Researcher: The target is a putative acetyltransferase from Ekhidna: MITIKEAKVDDVDEIIDLFESTVKAVNKKDYSPEQIAVWTSAKDQNIWSEKVKSQNFYLAKIGNEIVGFSSIDNSGYLDFMYVHKDFQGHGIAKSLLNQIELKARELELTKIHSSVSSTAQPFFKSQGFEVYDQEHKNINDIAFTNALMQKVL

The starting minibinder is: MKEKLSYYSEKSGITQEFYKEDGEAYLEIKTPDGEILLHEPMDENPDFLLLQEIFHKYVREYQ

Computed backbone of the complex, before any changes:
Amino acid sequence: MITIKEAKVDDVDEIIDLFESTVKAVNKKDYSPEQIAVWTSAKDQNIWSEKVKSQNFYLAKIGNEIVGFSSIDNSGYLDFMYVHKDFQGHGIAKSLLNQIELKARELELTKIHSSVSSTAQPFFKSQGFEVYDQEHKNINDIAFTNALMQKVL
Amino acid sequence: MKEKLSYYSEKSGITQEFYKEDGEAYLEIKTPDGEILLHEPMDENPDFLLLQEIFHKYVREYQ
């Protein structure tokens, strides 16, 4: 049974651990070791704590275990969507997205926007998101490309 | 010496560049026509999640 709860600052360490383990295990199929190292370097507890405080941040839990998380800010930007490596294909991402869309409608938003990794694009497309742009980033000569995707509510 | 984090959106043409120069750090955002939307001093060790958030805000609003 998947339950959805709001994240609290006390959850941040577990969120960071889940973020890192998911990227290293799941995203490695689409990204180089150098890209994974850069991506998982984003582990500053203060930055994550601020995002939990300032965004609408949700956890998916099975029992007491956090198995996924997602967030949307008040402007409609879906910042995070991560699902535990051992719980892929269990409907967790869909459950989180349902909560994100509920919140977006509560905020009277007309669209949800996100920068979506290669790994996550099939899921977002299956949920009615469309690509509207491509984003390129360089971090000290390590390059990434994401699709900028949106869904009209 | 330069340290650089940069973002570029293909369709909007918006660019964001974070760089260090002579011990100072800056964030700059430009339109494809070269108009400066932002040019500000910044912490010399910003988290890229913050820079990404700033970039997406400008791309969204420029549309």

Where does it sit?

Modeller: Its first strand pairs with the target's stretch from Asp133 to Asn140, while its helix runs from target Trp39 and Ala42 across Tyr77 to His113. Every structure and binding outcome here is a computational call, with nothing measured. Each step mutates the parent, the best binder so far.

Researcher: Is L49V with E53Q an upgrade?

Modeller: No, a predicted sidegrade, so the parent stays. In the helix, the smaller Val49 loses packing on target Ala42, Ile47, Trp48 and Phe80. Gln53 trades a salt bridge with target Lys51 for hydrogen bonds to Lys51 and Asp79, perhaps compensating.

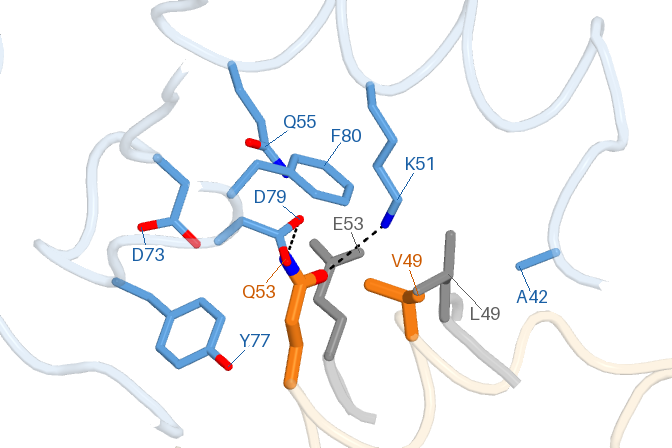
L49V and E53Q near target Ala42, Lys51 and Asp79, with old side chains gray, new ones orange and target residues blue. Throughout, dashed lines are the polar contacts of just the one model drawn; the text counts only contacts that most of the models share.

Researcher: Say we make Y8W and E53N. Gain, loss, or no real change?

Modeller: No real change is predicted, and neither stays. Trp8 keeps the strand pairing and adds packing on target His136, while the short Asn53 gives up the salt bridge.

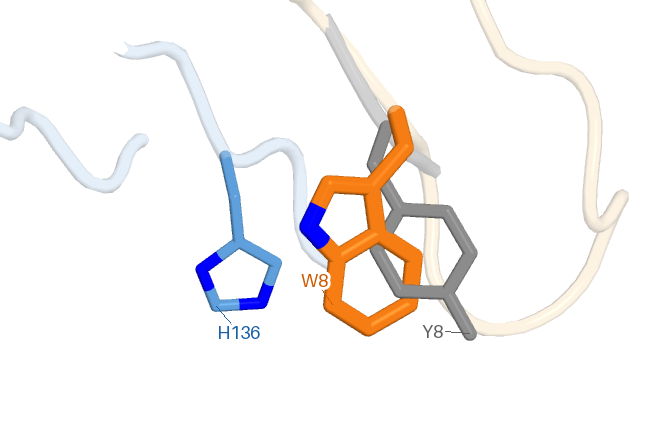
Y8W beside target His136.

Researcher: Rate Y7W with F48Y as positive, negative or null for affinity.

Modeller: Strongly positive, by prediction, and this becomes the parent. Trp7 lies against target Lys137, as tyrosine did. Tyr48 retains packing on target Trp39, Ala42 and Ile139 and adds a hydrogen bond to Trp39's backbone. Its hydroxyl may anchor the helix, though either mutation could be responsible.

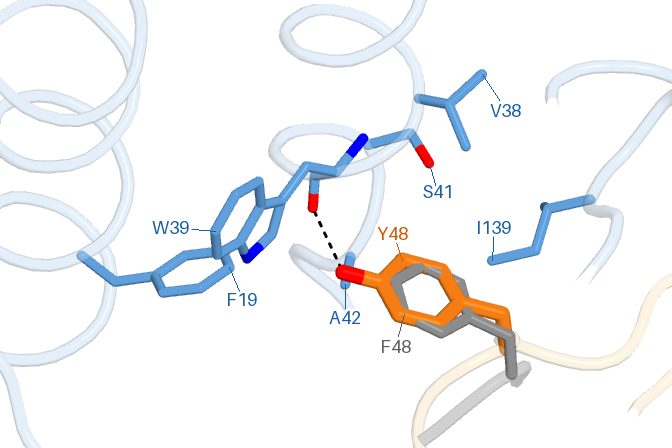
F48Y among target Trp39, Ala42 and Ile139.

Researcher: Do E10K, L49I and E53K improve or worsen binding?

Modeller: They greatly worsen predicted binding and are dropped. In the loop, Lys10 loses glutamate's hydrogen bond and packing with target His136. Ile49 leaves target Ala42 and Trp48, Lys53 switches its salt bridge to target Asp73, and the binder's Tyr48 loses its hydrogen bond.

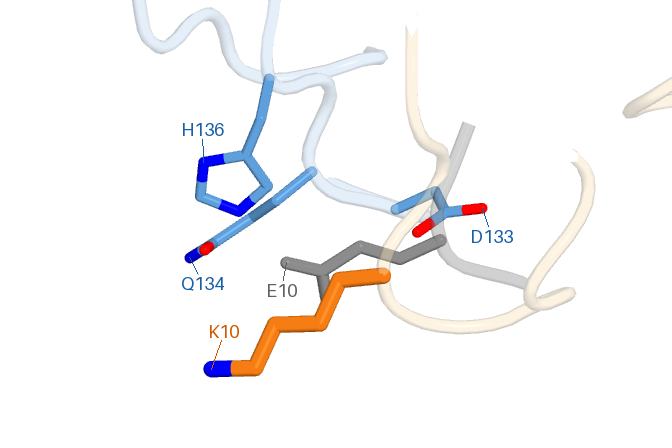
E10K beside target Asp133, Gln134 and His136.

Researcher: Do Q52A and Q63M reduce affinity?

Modeller: No, predicted affinity seems steady, so the parent stands. Ala52 cannot hydrogen bond to target Lys137, while the terminal Met63 settles against target Tyr132. These may cancel out.

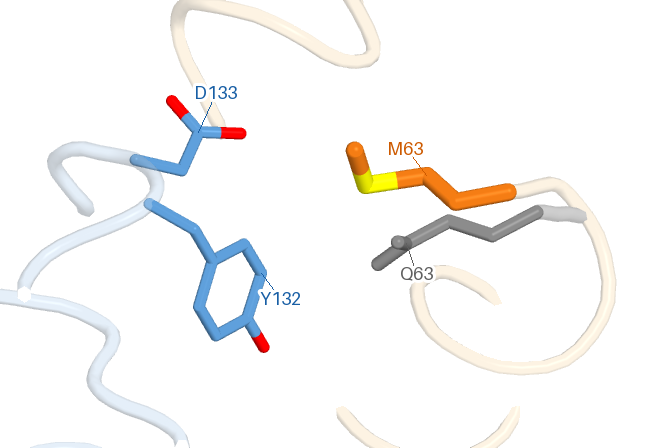
Q63M near target Tyr132 and Asp133.

Researcher: Are E10S, K11R and L49K an upgrade?

Modeller: No, a large predicted downgrade, and they are discarded. Ser10 still hydrogen bonds to target His136 but loses packing, and Arg11 behaves like lysine. Lys49 abandons target Ala42 and Trp48, plausibly because a charge suits that hydrophobic patch poorly.

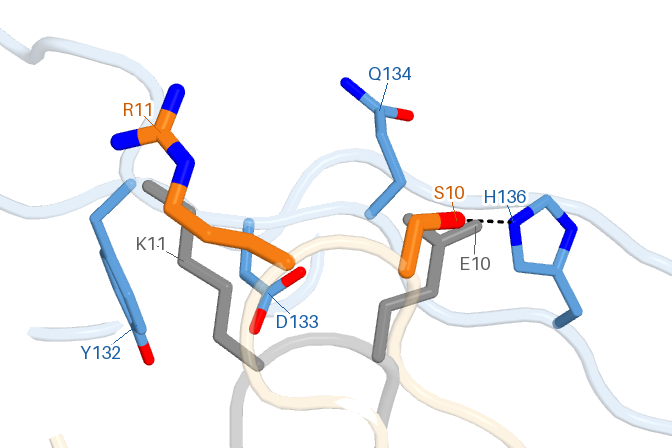
E10S and K11R near target Asp133, Gln134 and His136.

Researcher: With W7F and Y8R, is it gain, loss, or no real change?

Modeller: No real change is expected, so we keep the parent. Phe7 still rests on target Lys137, and Arg8 preserves pairing and packing with target His136. Backbone bonds may explain this strand's tolerance.

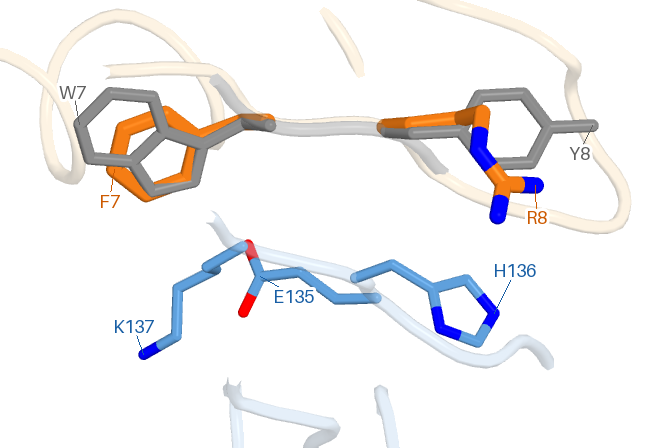
W7F and Y8R along target Glu135, His136 and Lys137.

Researcher: How would you rate K2F, E53Q and R60F?

Modeller: Positive for predicted affinity, making a new parent. Near the N-terminus, Phe2 gains packing on target Ile139 and Asn140. Gln53 exchanges its salt bridge for a hydrogen bond to target Asp73. Phe60 leaves target Ser75 and Tyr77 to pack on Lys111, His113 and Tyr132, a flat surface likely to suit a ring. The credit cannot be divided.

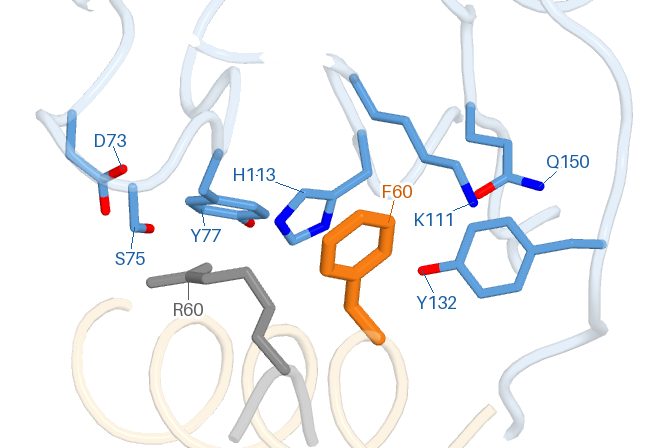
R60F among target Tyr77, Lys111, His113 and Tyr132.

Researcher: Do S6G, Q53E and F60M help or hurt?

Modeller: They hurt predicted binding and are left behind. Gly6 stays paired with target Asn138 but may loosen the strand. Glu53 regains target Lys51 while approaching the like-charged Asp79, and Met60 loses target Lys111 and Tyr132.

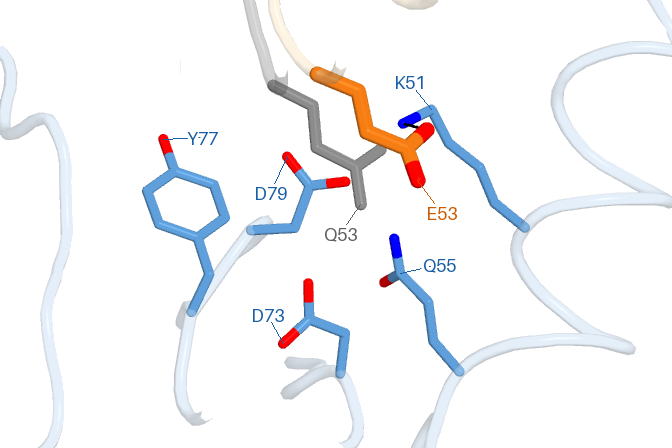
Q53E near target Lys51, Asp73 and Asp79.

Researcher: Do D47I, H56N and V59Y lower affinity?

Modeller: Yes, predicted affinity falls, so the parent remains. The binder's position 47 loses touch with target Ile47. Asn56 forfeits histidine's hydrogen bonds to target Tyr77, Ser115 and Glu135, which may outweigh Tyr59's new contacts with target Tyr132 and Asp133.

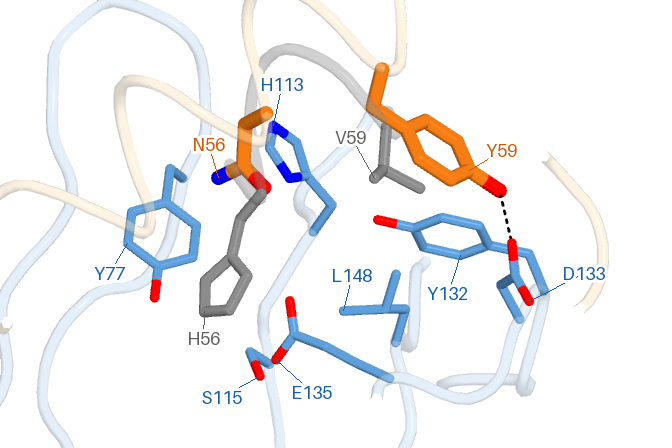
H56N and V59Y near target Tyr77, Ser115, Tyr132 and Glu135.

Researcher: Would F2H, L49F and F55Y be an upgrade?

Modeller: More of a sidegrade in the prediction, and none is kept. His2 trades packing for a hydrogen bond to target Asn140. Phe49 extends to target Phe19 and Trp48, so a larger hydrophobe apparently fits, and Tyr55 stays on target Glu135.

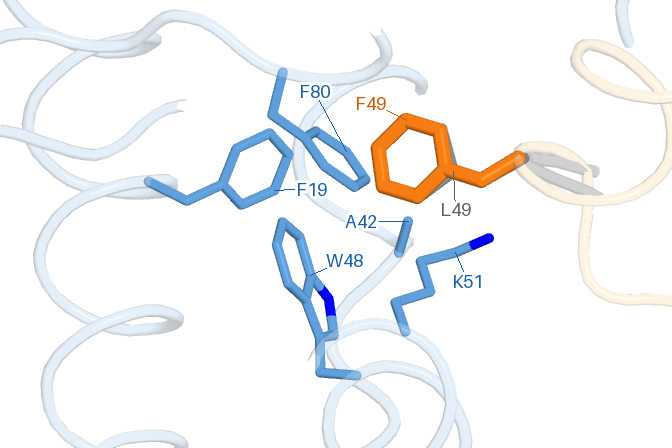
L49F among target Phe19, Ala42, Trp48 and Phe80.

Researcher: Say we introduce S6Y, Q52M and Q63W. Gain or loss?

Modeller: A large predicted loss, so they go. Tyr6 keeps its backbone pairing, but Met52 and Trp63 lose hydrogen bonds to target Lys137 and Gln150, respectively. Replacing both glutamines was tolerated earlier, so these losses hardly explain the size.

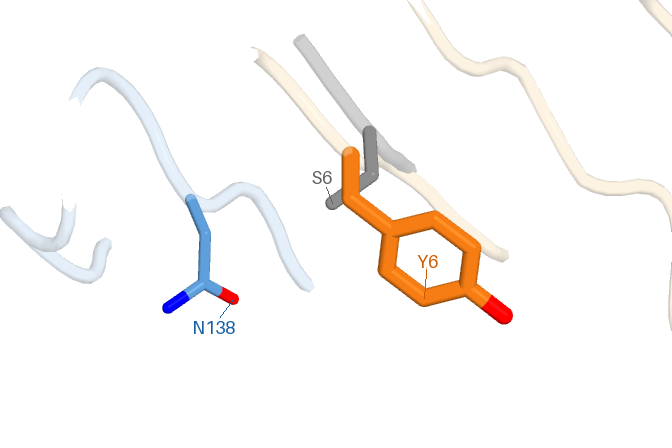
S6Y opposite target Asn138.

Researcher: Rate D47H for affinity.

Modeller: Positive, the prediction says, and it becomes the parent. Just before the helix, His47 keeps aspartate's contact with target Ile47 and adds Ala42, while the binder's Leu50 also reaches target Ile47. A largely uncharged ring probably suits this nonpolar patch better than a carboxylate.

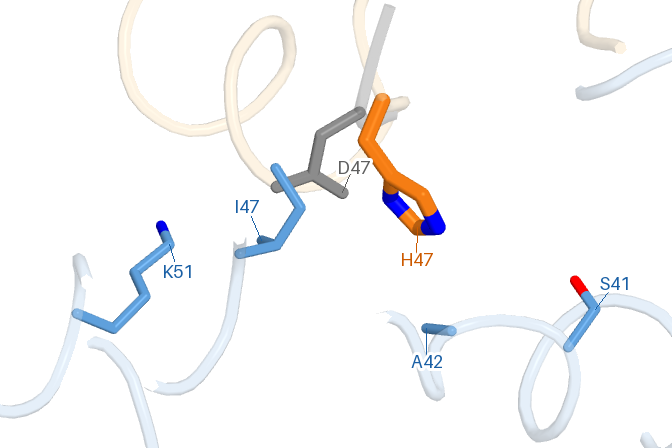
D47H beside target Ala42 and Ile47.

Researcher: Does K4E improve or worsen binding?

Modeller: Neither; it looks computationally neutral, and Lys4 stays. A salt bridge with target Asp141 becomes a like-charge pairing, yet the backbone bonds to target Asn140 persist, suggesting that charge matters little here.

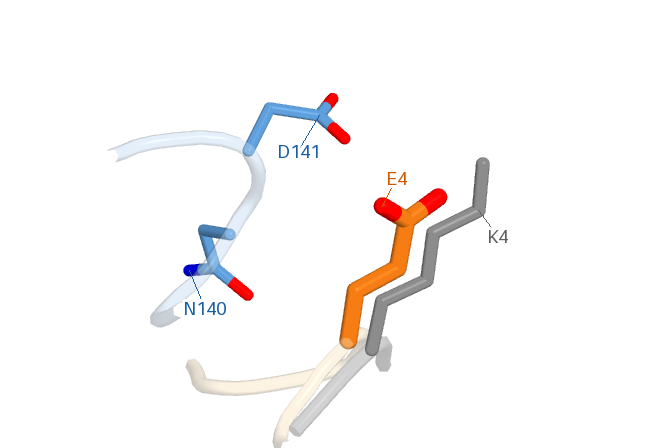
K4E near target Asn140 and Asp141.

Researcher: Do I29V and E61K weaken binding?

Modeller: Yes, predicted binding weakens, and both are dropped. Neither position steadily contacts the target, before or after. Gln53 loses target Asp73 and Tyr77, and His56 its bond to target Ser115, so the effect may be indirect.

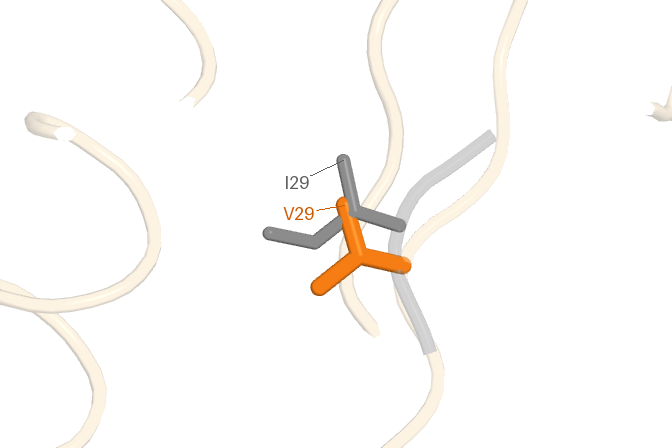
I29V, with no target residue close enough to show.

Researcher: Are W7Y, E10T and F60R an upgrade?

Modeller: No, a steep predicted downgrade, leaving the parent in place. The strand pairing shifts: Tyr7 now pairs with target Asn138, and Thr10 loses glutamate's bonds to target Asp133, Gln134 and His136. Arg60 gains a salt bridge with target Asp73 but leaves Lys111, Tyr132 and Gln150.

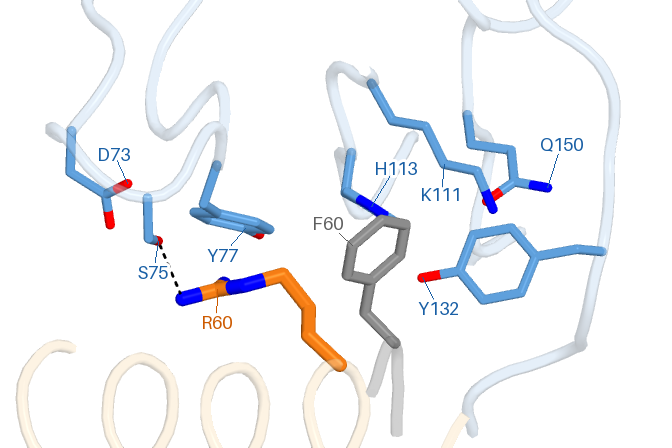
F60R among target Asp73, Lys111, Tyr132 and Gln150.

Researcher: What about S9D and V59L: gain, loss, or no change?

Modeller: A large predicted loss, so neither is kept. Ser9 sat near target Asp133 and Glu135, and Val59 rested on target Leu148. The mutant has no reliable modelled placement, so repulsion between Asp9 and those acids is only a guess.

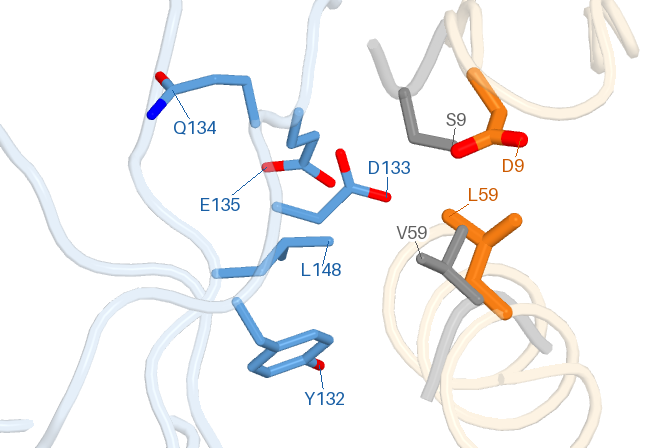
S9D and V59L near target Asp133, Glu135 and Leu148.

Researcher: Positive, negative or null for L50F, F60Y and Q63R?

Modeller: Negative for predicted affinity, and the parent holds. Phe50 adds packing on target Glu50 and Lys51, and Tyr60 adds a hydrogen bond to target Gln150. However, Arg63 brings positive charge near target Lys111, and the binder's Val59 loses target Leu148; either could contribute.

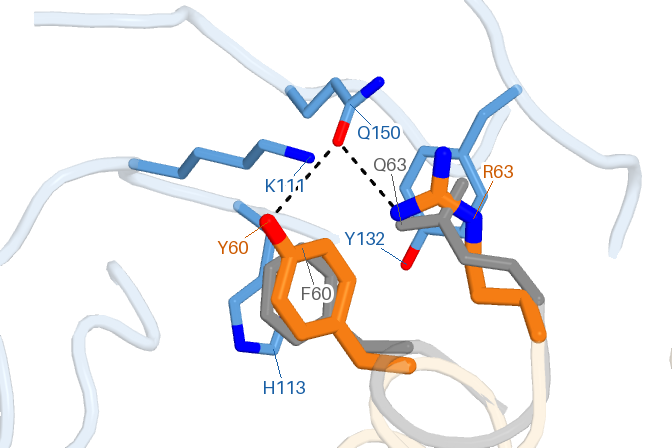
F60Y and Q63R near target Lys111, Tyr132 and Gln150.

Researcher: Do E3Q, Y8F and V59A improve or worsen binding?

Modeller: Neither, as modelled, so the parent stays. Gln3 swaps a backbone hydrogen bond to target Asn140 for packing, and Phe8 keeps tyrosine's contacts. Ala59 only grazes target Leu148, suggesting that packing is dispensable.

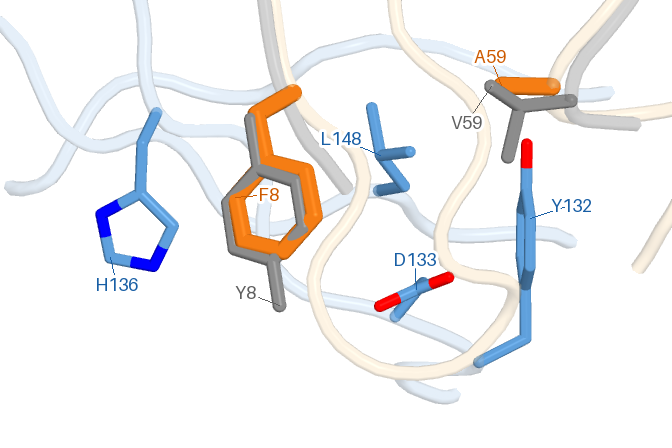
Y8F and V59A near target His136 and Leu148.

Researcher: Which design comes out best?

Modeller: The one carrying K2F, Y7W, D47H, F48Y, E53Q and R60F, predicted to bind far better than the start, with a confidently modelled interface: MFEKLSWYSEKSGITQEFYKEDGEAYLEIKTPDGEILLHEPMDENPHYLLLQQIFHKYVFEYQ

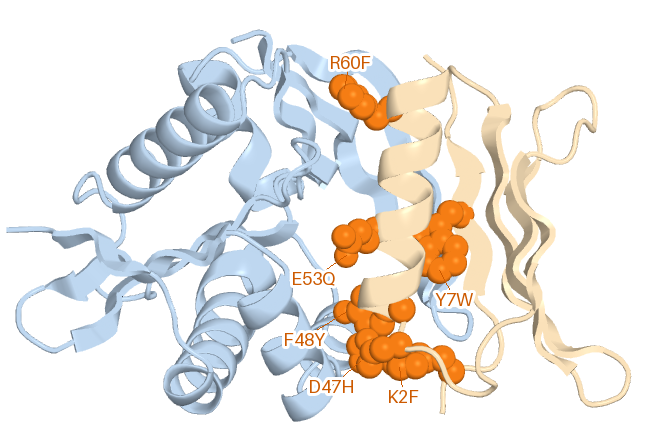
The final complex, with the target pale blue, the binder pale orange and side chains that differ from the start as orange spheres.

Researcher: What does this target want from a binder?

Modeller: The predictions favor a strand paired along target Asp133 to Asn140, with an aromatic at binder position 7 and glutamate at 10 reaching target His136. Positions 4 and 8 tolerate variety. Around target Trp39, Ala42 and Ile47, they favor the binder's His47, Tyr48 and a hydrophobe at 49. Further along, they favor Gln53 and His56 for hydrogen bonding and Phe60 against target His113 and Tyr132.

They argue against replacing the binder's Glu10 or Ser6, or introducing Asp9, Lys49 or Arg63. Those cautions come from combined mutations and remain inferences; among the gains, only D47H stands alone.